# A helical minibinder against YdeE

A phenylalanine on one of the target's helices lies amid a site made of helix faces, short stretches of strand and loops. The target is YdeE, a predicted AraC-type transcriptional regulator from Bacteroidota, and the sequence shown may be just one of its domains.

Target sequence: METFTLLGPVIRTTNQNGQAAHDIPALWQRFFAENLAAAIPGRVDNAIYCLYTDYETDHTGPYTTLLGCRVEAGTQAPAGMETRTVPAGQYHEIVAKGNLDSGIIYDAWVTIWQSDLPRAFTADFEVYGERAADPADAEVSIFVAVR

Starting minibinder, 94 residues: KRPLTEEEREELRRLANAAMRMMFRMYFLIQFGLFKDMSREEIEDFLDEMERILDALEVFLENADGDANDFFNRRAWRRLFRQYRRELRELLEQ

In silico complex, binder last:
């Protein structure tokens, strides 16, 4: 996979003590309530990306979540947003299908955490494109960086 | 203003999630042109349902304390809904 740039609001969170289970939904709520997708300059497509990166260690430690869009390289982030470069490399794709409210994304992550995938902990991301448009019957690709 | 009961907090979470799901779908209807696969009546019914959810949240939060209002920014959501509704209606007139 070639390198690409994501731009959007970020938070710092952890899976410990349910913090991410509060922080990540709050980020999604803010993203839509403030219409932040419309504020993202230089968008190359309309898909929404949820990026997990800047891991301190692995999935048990702190990490950054960015919710945003793919943008042209070199795009300057407006106030309140940041860019991250998703590095070139090998990614394992998992496709989650079903009702987003039934926990299909979380279930996919539980499977990943319990797996023997040789994770790089560089950048992992979920792609919400046209096939994710109906939340009751969504198809979301999850890309996990591997060594 | 008063703290919500646990039952009221759960209902607020459900309504807020419903609003987010509806707005998520509005984003995709507009950005991916999916409104073209729907009749005007279907789109207006969808907009009416979104409005009913936002009205319920407004009533729910009218007397709620600051913690509940921090969780859901009803004015921002109403503003976004009006913006998307206007945009969808303009697209349908083309």
């Amino acid at each position: 996979m070639e390198t690409f740039t994501l731009l959007g609001p970020v938070i710092r969170t952890t899976n410990q003590n349910g913090q991410a289970a509060h922080d990540i939904p709050a980020l999604w709520q803010r993203f839509f309530a403030e219409n932040l997708a419309a504020a993202i300059p230089g968008r190359v497509d309309n898909a929404i990306y949820c990026l997990y990166t800047d891991y301190e260690t692995d999935h048990t430690g702190p990490y950054t979540t960015l919710l945003g869009c793919r943008v042209e390289a070199g795009t300057q982030a407006p106030a309140g947003m940041e860019t991250r470069t998703v590095p070139a490399g090998q990614y394992h794709e998992i496709v989650a299908k079903g009702n987003l409210d039934s926990g299909i994304i979380y279930d996919a992550w539980v499977t990943i955490w319990q797996s023997d995938l040789p994770r790089a902990f560089t950048a992992d991301f979920e792609v919400y494109g046209e096939r994710a448009a109906d939340p009751a019957d969504a198809e979301v690709s999850i890309f996990v960086a591997v060594r | 203003k008063r703290p919500l009961t646990e039952e009221e907090r759960e209902e607020l979470r459900r309504l807020a999630n419903a609003a987010m799901r509806m707005m998520f779908r509005m984003y995709f209807l507009i950005q991916f042109g999916l409104f073209k696969d729907m009749s005007r009546e279907e789109i207006e019914d969808f907009l009416d349902e979104m409005e009913r959810i936002l009205d319920a949240l407004e009533v729910f939060l009218e007397n709620a304390d600051g913690d509940a209002n921090d969780f859901f920014n009803r004015r921002a959501w109403r503003r976004l809904f009006r913006q998307y509704r206007r945009e969808l209606r303009e697209l349908l007139e083309q």

All structures and binding effects here are inferred by computation, not observed. The binder meets the site mainly through helices 1 and 4. Each mutant is made from the running best and compared with it, and substitutions always refer to the binder.

## The end of helix 1

Phe32Tyr ranks better. The binder's Phe32 rests against the target's Asn46, Gly129 and Glu130. Tyrosine keeps these contacts and adds a hydrogen bond to the backbone of target Ala47, while binder Phe24 now reaches target Leu100. The hydroxyl probably helps by finding a polar partner without costing the ring its packing. This mutant becomes the running best.

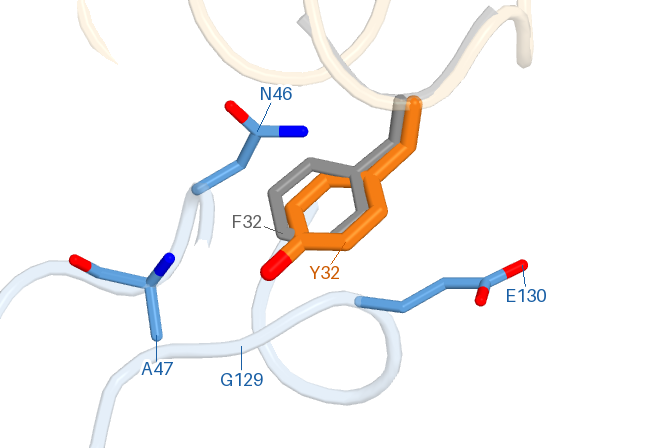
Phe32Tyr beside target Asn46, Ala47, Gly129 and Glu130, with the old side chain gray, the new one orange and target residues blue. Only one of the repeated predictions is pictured each time, with dashes for its possible hydrogen bonds; only those that persist from model to model count as bonds in the text.

Gln31Glu ranks about the same. Like glutamine, glutamate lies against target Asn46 and keeps a backbone hydrogen bond with it, and its charge adds a salt bridge to target Arg43. Binder Phe24, however, loses touch with target Leu100. The cost of stripping water from charged groups may offset the new pairing. Gln31 stays.

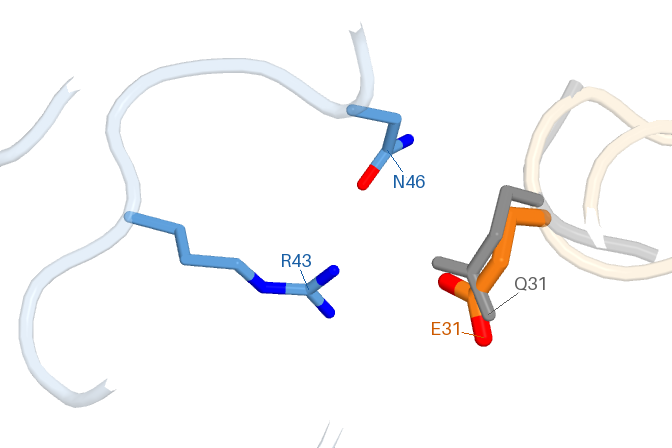
Gln31Glu with target Arg43 and Asn46.

Phe28Lys brings a large predicted loss. The binder's phenylalanine sits against target Ile48, Tyr128, Gly129 and Ala133, a largely nonpolar patch. With lysine, the complex cannot be modelled reliably, so its contacts are unknown. A flexible, charged chain is plausibly a poor stand-in for a flat ring here.

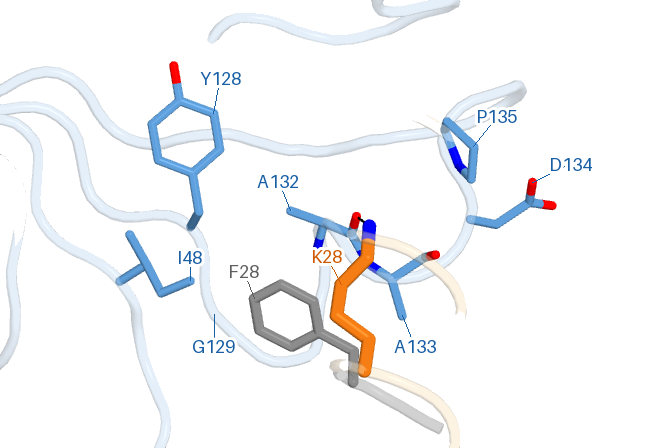
Phe28Lys among target Ile48, Tyr128, Gly129 and Ala132 through Pro135.

## Around the target's Gln29 and Phe32

For Trp77Leu, the predicted effect is negative. Tryptophan on binder helix 4 spans target Gln29, Phe32 and Ala33, whereas leucine reaches only Ala33. The backbone hydrogen bond between binder Ala16 and target Gln29 also disappears. Leucine is still hydrophobic, so the likely shortfall is the area it covers.

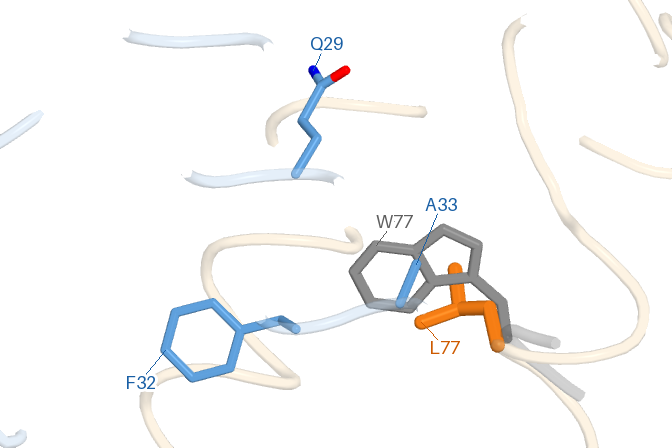
Trp77Leu facing target Gln29, Phe32 and Ala33.

Ala16Val/Phe28Trp ranks far worse. On helix 1, Val16 only grazes target Gln29, without the hydrogen bond that alanine made. The new tryptophan spreads onto target Asn46, Ala47 and Glu130 but leaves Ile48. Binder Asn17 loses its hydrogen bond to target Asp101 and binder Phe24 leaves Leu100, though new contacts form elsewhere. The larger ring may be displacing the helix, but the valine could also be responsible.

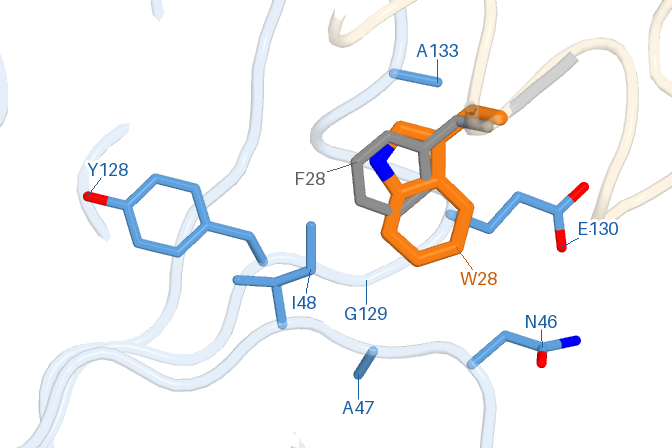
Phe28Trp with target Asn46, Ala47, Ile48, Tyr128, Gly129, Glu130 and Ala133.

Ala16Ser/Phe24Val gives a predicted loss. Binder Phe24, midway along helix 1, fills a hollow lined by target Trp28, Phe32, Leu100, Tyr128, Ala132, Ala133 and Pro135. Valine touches only Phe32. Ser16 hardly meets target Gln29, and the bond from binder Asn17 to target Asp101 is lost again. The emptied hollow is a likely cause, although this pair cannot separate the substitutions.

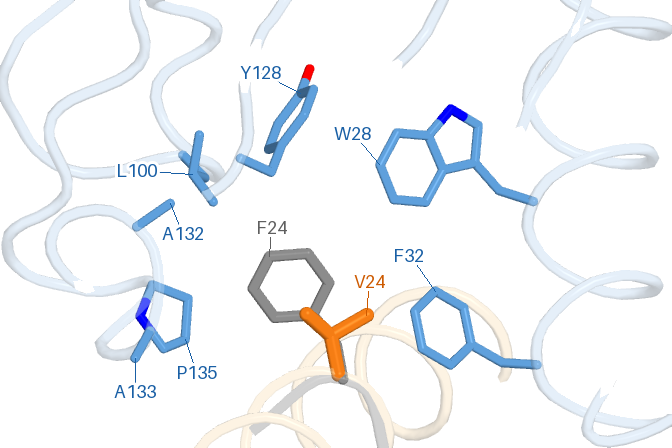
Phe24Val with target Trp28, Phe32, Leu100, Tyr128, Ala132, Ala133 and Pro135.

Phe24Asn ranks far worse. Asparagine also retains only target Phe32, and binder Ala16 and Asn17 lose their hydrogen bonds to the target. This single substitution shows that position 24 matters in its own right. Together with the valine mutant, it suggests that the hollow needs both bulk and a nonpolar surface.

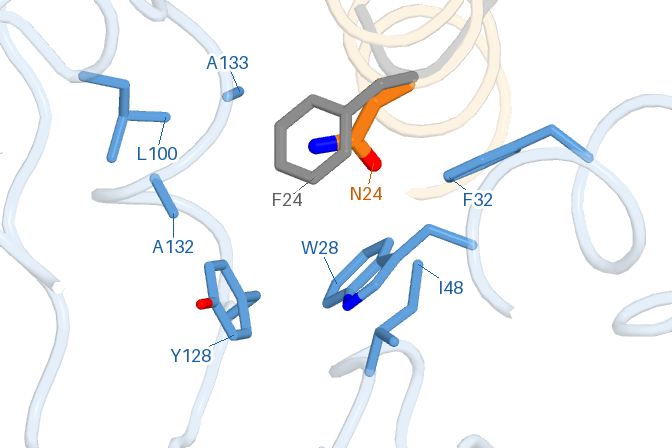
Phe24Asn with target Trp28, Phe32, Ile48, Leu100, Tyr128, Ala132 and Ala133.

## Helices 4 and 2

Arg74Ile/Ala76Pro yields a predicted gain. Both positions are on helix 4, and neither arginine nor isoleucine at 74 makes lasting contact with the target. Ala76 only brushes target Ala33 in the running best, while proline settles against it. Binder Ala16 gives up its hydrogen bond to target Gln29. Proline may add a snug nonpolar contact and stiffen the local backbone, but an indirect effect of isoleucine is also possible. Both are carried forward in the new running best.

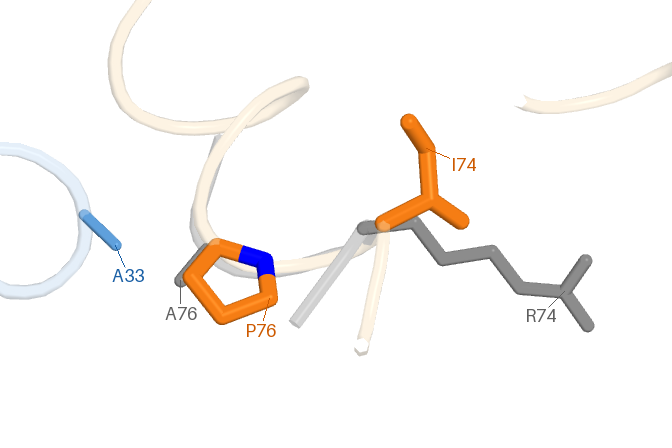
Arg74Ile/Ala76Pro with target Ala33.

With Leu54Ile, the design ranks worse. This helix 2 position has no sustained contact with the target before or after, so the contacts do not explain the result. Isoleucine branches close to the backbone and may suit the binder's own helix less well. Leu54 stays.

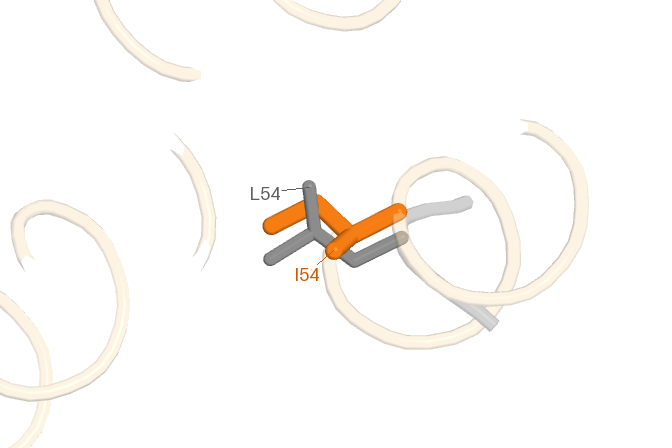
Leu54Ile, with no target residue near enough to be drawn.

## The target's 128–135 segment

The predicted effect of Phe28Thr/Leu80Arg is strongly negative. Threonine touches target Ala133 and hydrogen-bonds to its backbone, but gives up Ile48, Tyr128 and Gly129. On helix 4, leucine lies against target Phe32 and Asn35, while arginine keeps only Asn35. Binder Phe24 shifts from target Trp28 and Leu100 toward Ile48, and binder Asn17 swaps target Asp101 for Gln29. The new hydrogen bonds apparently cannot make up for the nonpolar packing lost at both substituted positions.

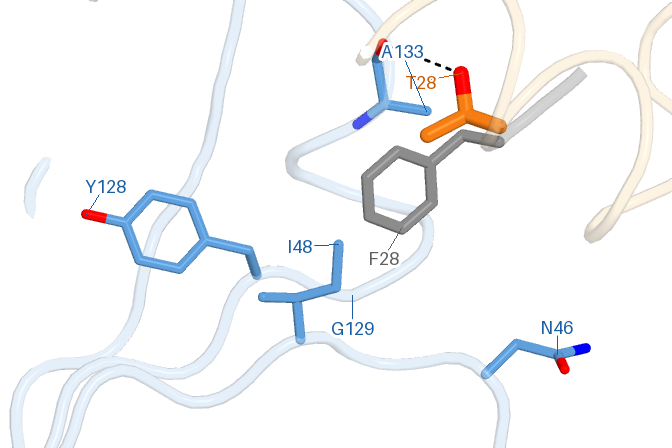
Phe28Thr with target Asn46, Ile48, Tyr128, Gly129 and Ala133.

Leu34Pro results in a predicted loss. Leucine, in the loop after helix 1, leans on target Glu130, and proline keeps no consistent contact with the target. Binder Gln31 also loses its backbone hydrogen bond with target Asn46. Proline's restricted backbone may reshape the loop and disturb the helix end.

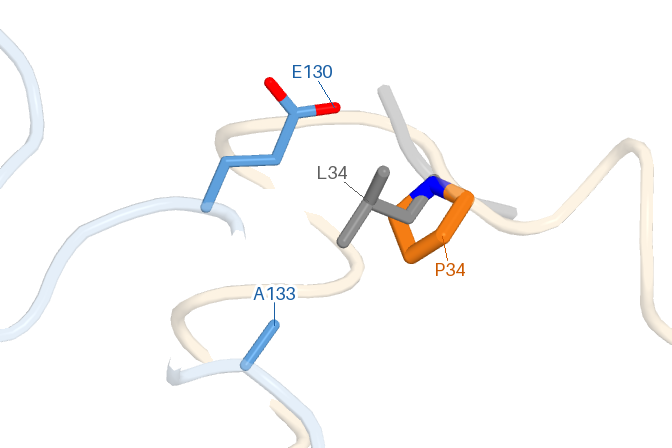
Leu34Pro near target Glu130 and Ala133.

Tyr32Arg ranks far worse. The tyrosine packs against target Asn46, Gly129 and Glu130 and bonds to the Ala47 backbone. Arginine might seem a good partner for Glu130, but the mutant yields no trustworthy binding arrangement. Since both phenylalanine and tyrosine fit here, an aromatic ring appears to matter more than a complementary charge.

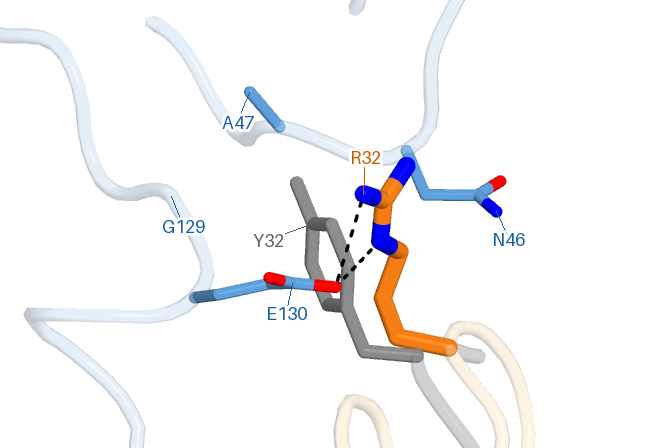
Tyr32Arg with target Asn46, Ala47, Gly129 and Glu130.

## The middle of helix 1

Met20Trp/Leu34His carries a large predicted loss. In the running best, binder Met20 lies against target Trp28, Gln29 and Phe32, and tryptophan fails to keep Trp28. Histidine maintains the loop's contact with target Glu130 and adds a hydrogen bond to it. Binder Asn17 moves from target Asp101 to Gln29, binder Phe24 leaves Leu100, and binder Leu80 leaves Phe32. These scattered changes suggest that tryptophan is too bulky, though histidine's share is unknown.

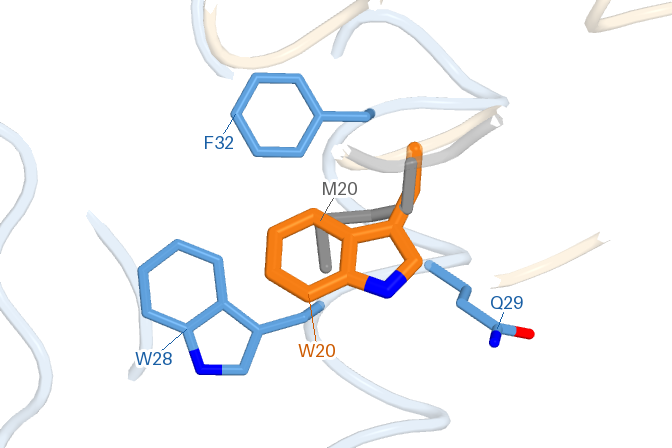
Met20Trp facing target Trp28, Gln29 and Phe32.

Asn17Thr/Met23Lys ranks far worse. Threonine only skims target Gln29 and Asp101, without asparagine's hydrogen bond to the latter. Lysine touches target Phe32 as methionine does and adds a hydrogen bond to target Asn35. On helix 4, binder Trp77 loses target Gln29 and binder Leu80 loses Phe32. Either the missing bond to Asp101 or a charge beside the aromatic ring could account for the result.

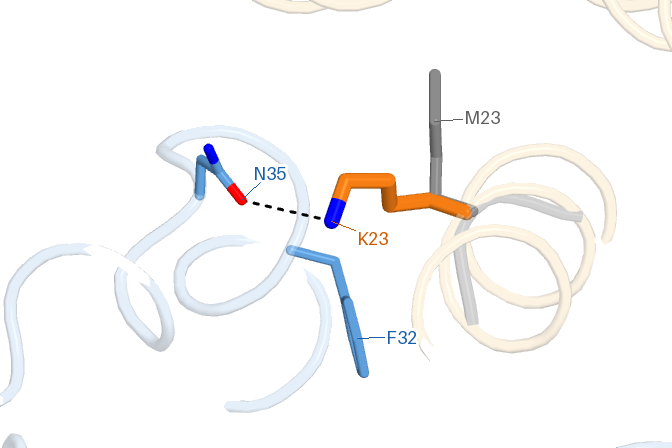
Met23Lys with target Phe32 and Asn35.

For Met23Asp/Leu80Pro, the predicted effect is strongly negative. Aspartate still touches target Phe32, but brings a carboxylate to a nonpolar face. Proline abandons leucine's contacts with target Phe32 and Asn35, and it probably distorts helix 4, since it cannot donate a backbone hydrogen bond. Binder Asn17, Met20 and Arg21 lose target Asp101, Trp28 and Leu100, respectively. Neither substitution can be blamed alone.

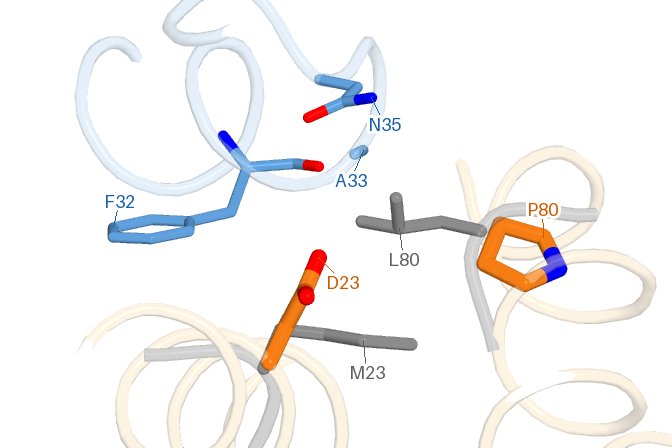
Met23Asp/Leu80Pro with target Phe32, Ala33 and Asn35.

Met20Leu ranks better. Leucine covers the same target residues as methionine: Trp28, Gln29 and Phe32. Binder Ala16 regains its backbone hydrogen bond to target Gln29 and binder Gln83 forms a hydrogen bond to target Asn35, although binder Met23 no longer touches target Phe32. Leucine is similar in size to methionine but less flexible, so it may seat the helix more firmly without the crowding suspected for tryptophan. The substitution is kept.

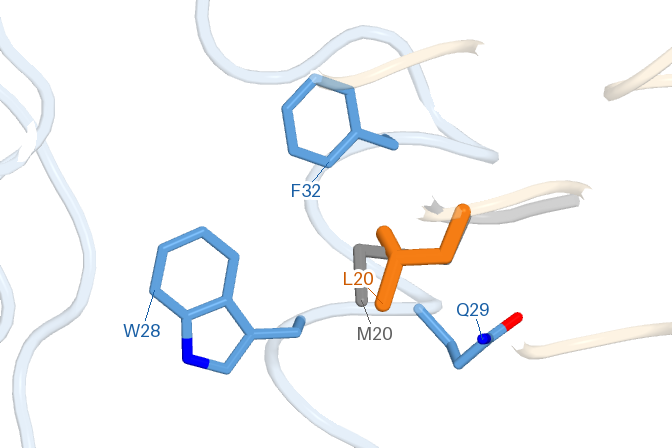
Met20Leu against target Trp28, Gln29 and Phe32.

## The complex as a whole

The best design overall carries Met20Leu/Phe32Tyr/Arg74Ile/Ala76Pro. It ranks far better than the start, and its interface is predicted with confidence.

Final sequence: KRPLTEEEREELRRLANAALRMMFRMYFLIQYGLFKDMSREEIEDFLDEMERILDALEVFLENADGDANDFFNIRPWRRLFRQYRRELRELLEQ

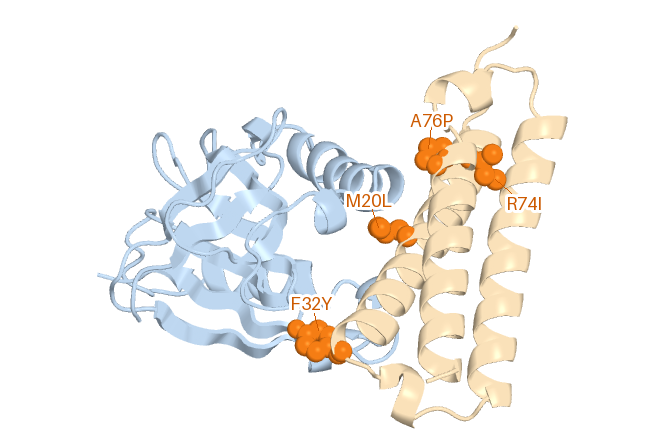
The whole final complex, with the target pale blue, the binder pale orange and side chains that differ from the start as orange spheres.

The predictions favor a row of aromatic side chains on binder helix 1: phenylalanine at 24 in the hollow by target Trp28 and Phe32, phenylalanine at 28 against target Ile48 and Tyr128, and tyrosine at 32 reaching the target's Ala47 backbone. Around target Phe32, they favor binder leucine at 20 and a broad tryptophan at 77. Leu80 and the Ile74/Pro76 pair also belong to the preferred design, though none of these is tested alone.

Polar contacts flank this core in the models. Binder Asn17 and Arg21 engage target Asp101, and every mutant that loses the Asn17 bond ranks worse, although other changes always accompany it. Binder Tyr27, never varied, bonds to target Arg43 and Asn46, while position 31 accepts glutamine or glutamate.

The predictions argue against replacing the core rings with small or charged side chains, and against proline at 34 or isoleucine at 54. More tentatively, they disfavor tryptophan at 20 or 28, charge at 23, and arginine or proline at 80. A new hydrogen bond is most promising on this target when the existing packing survives.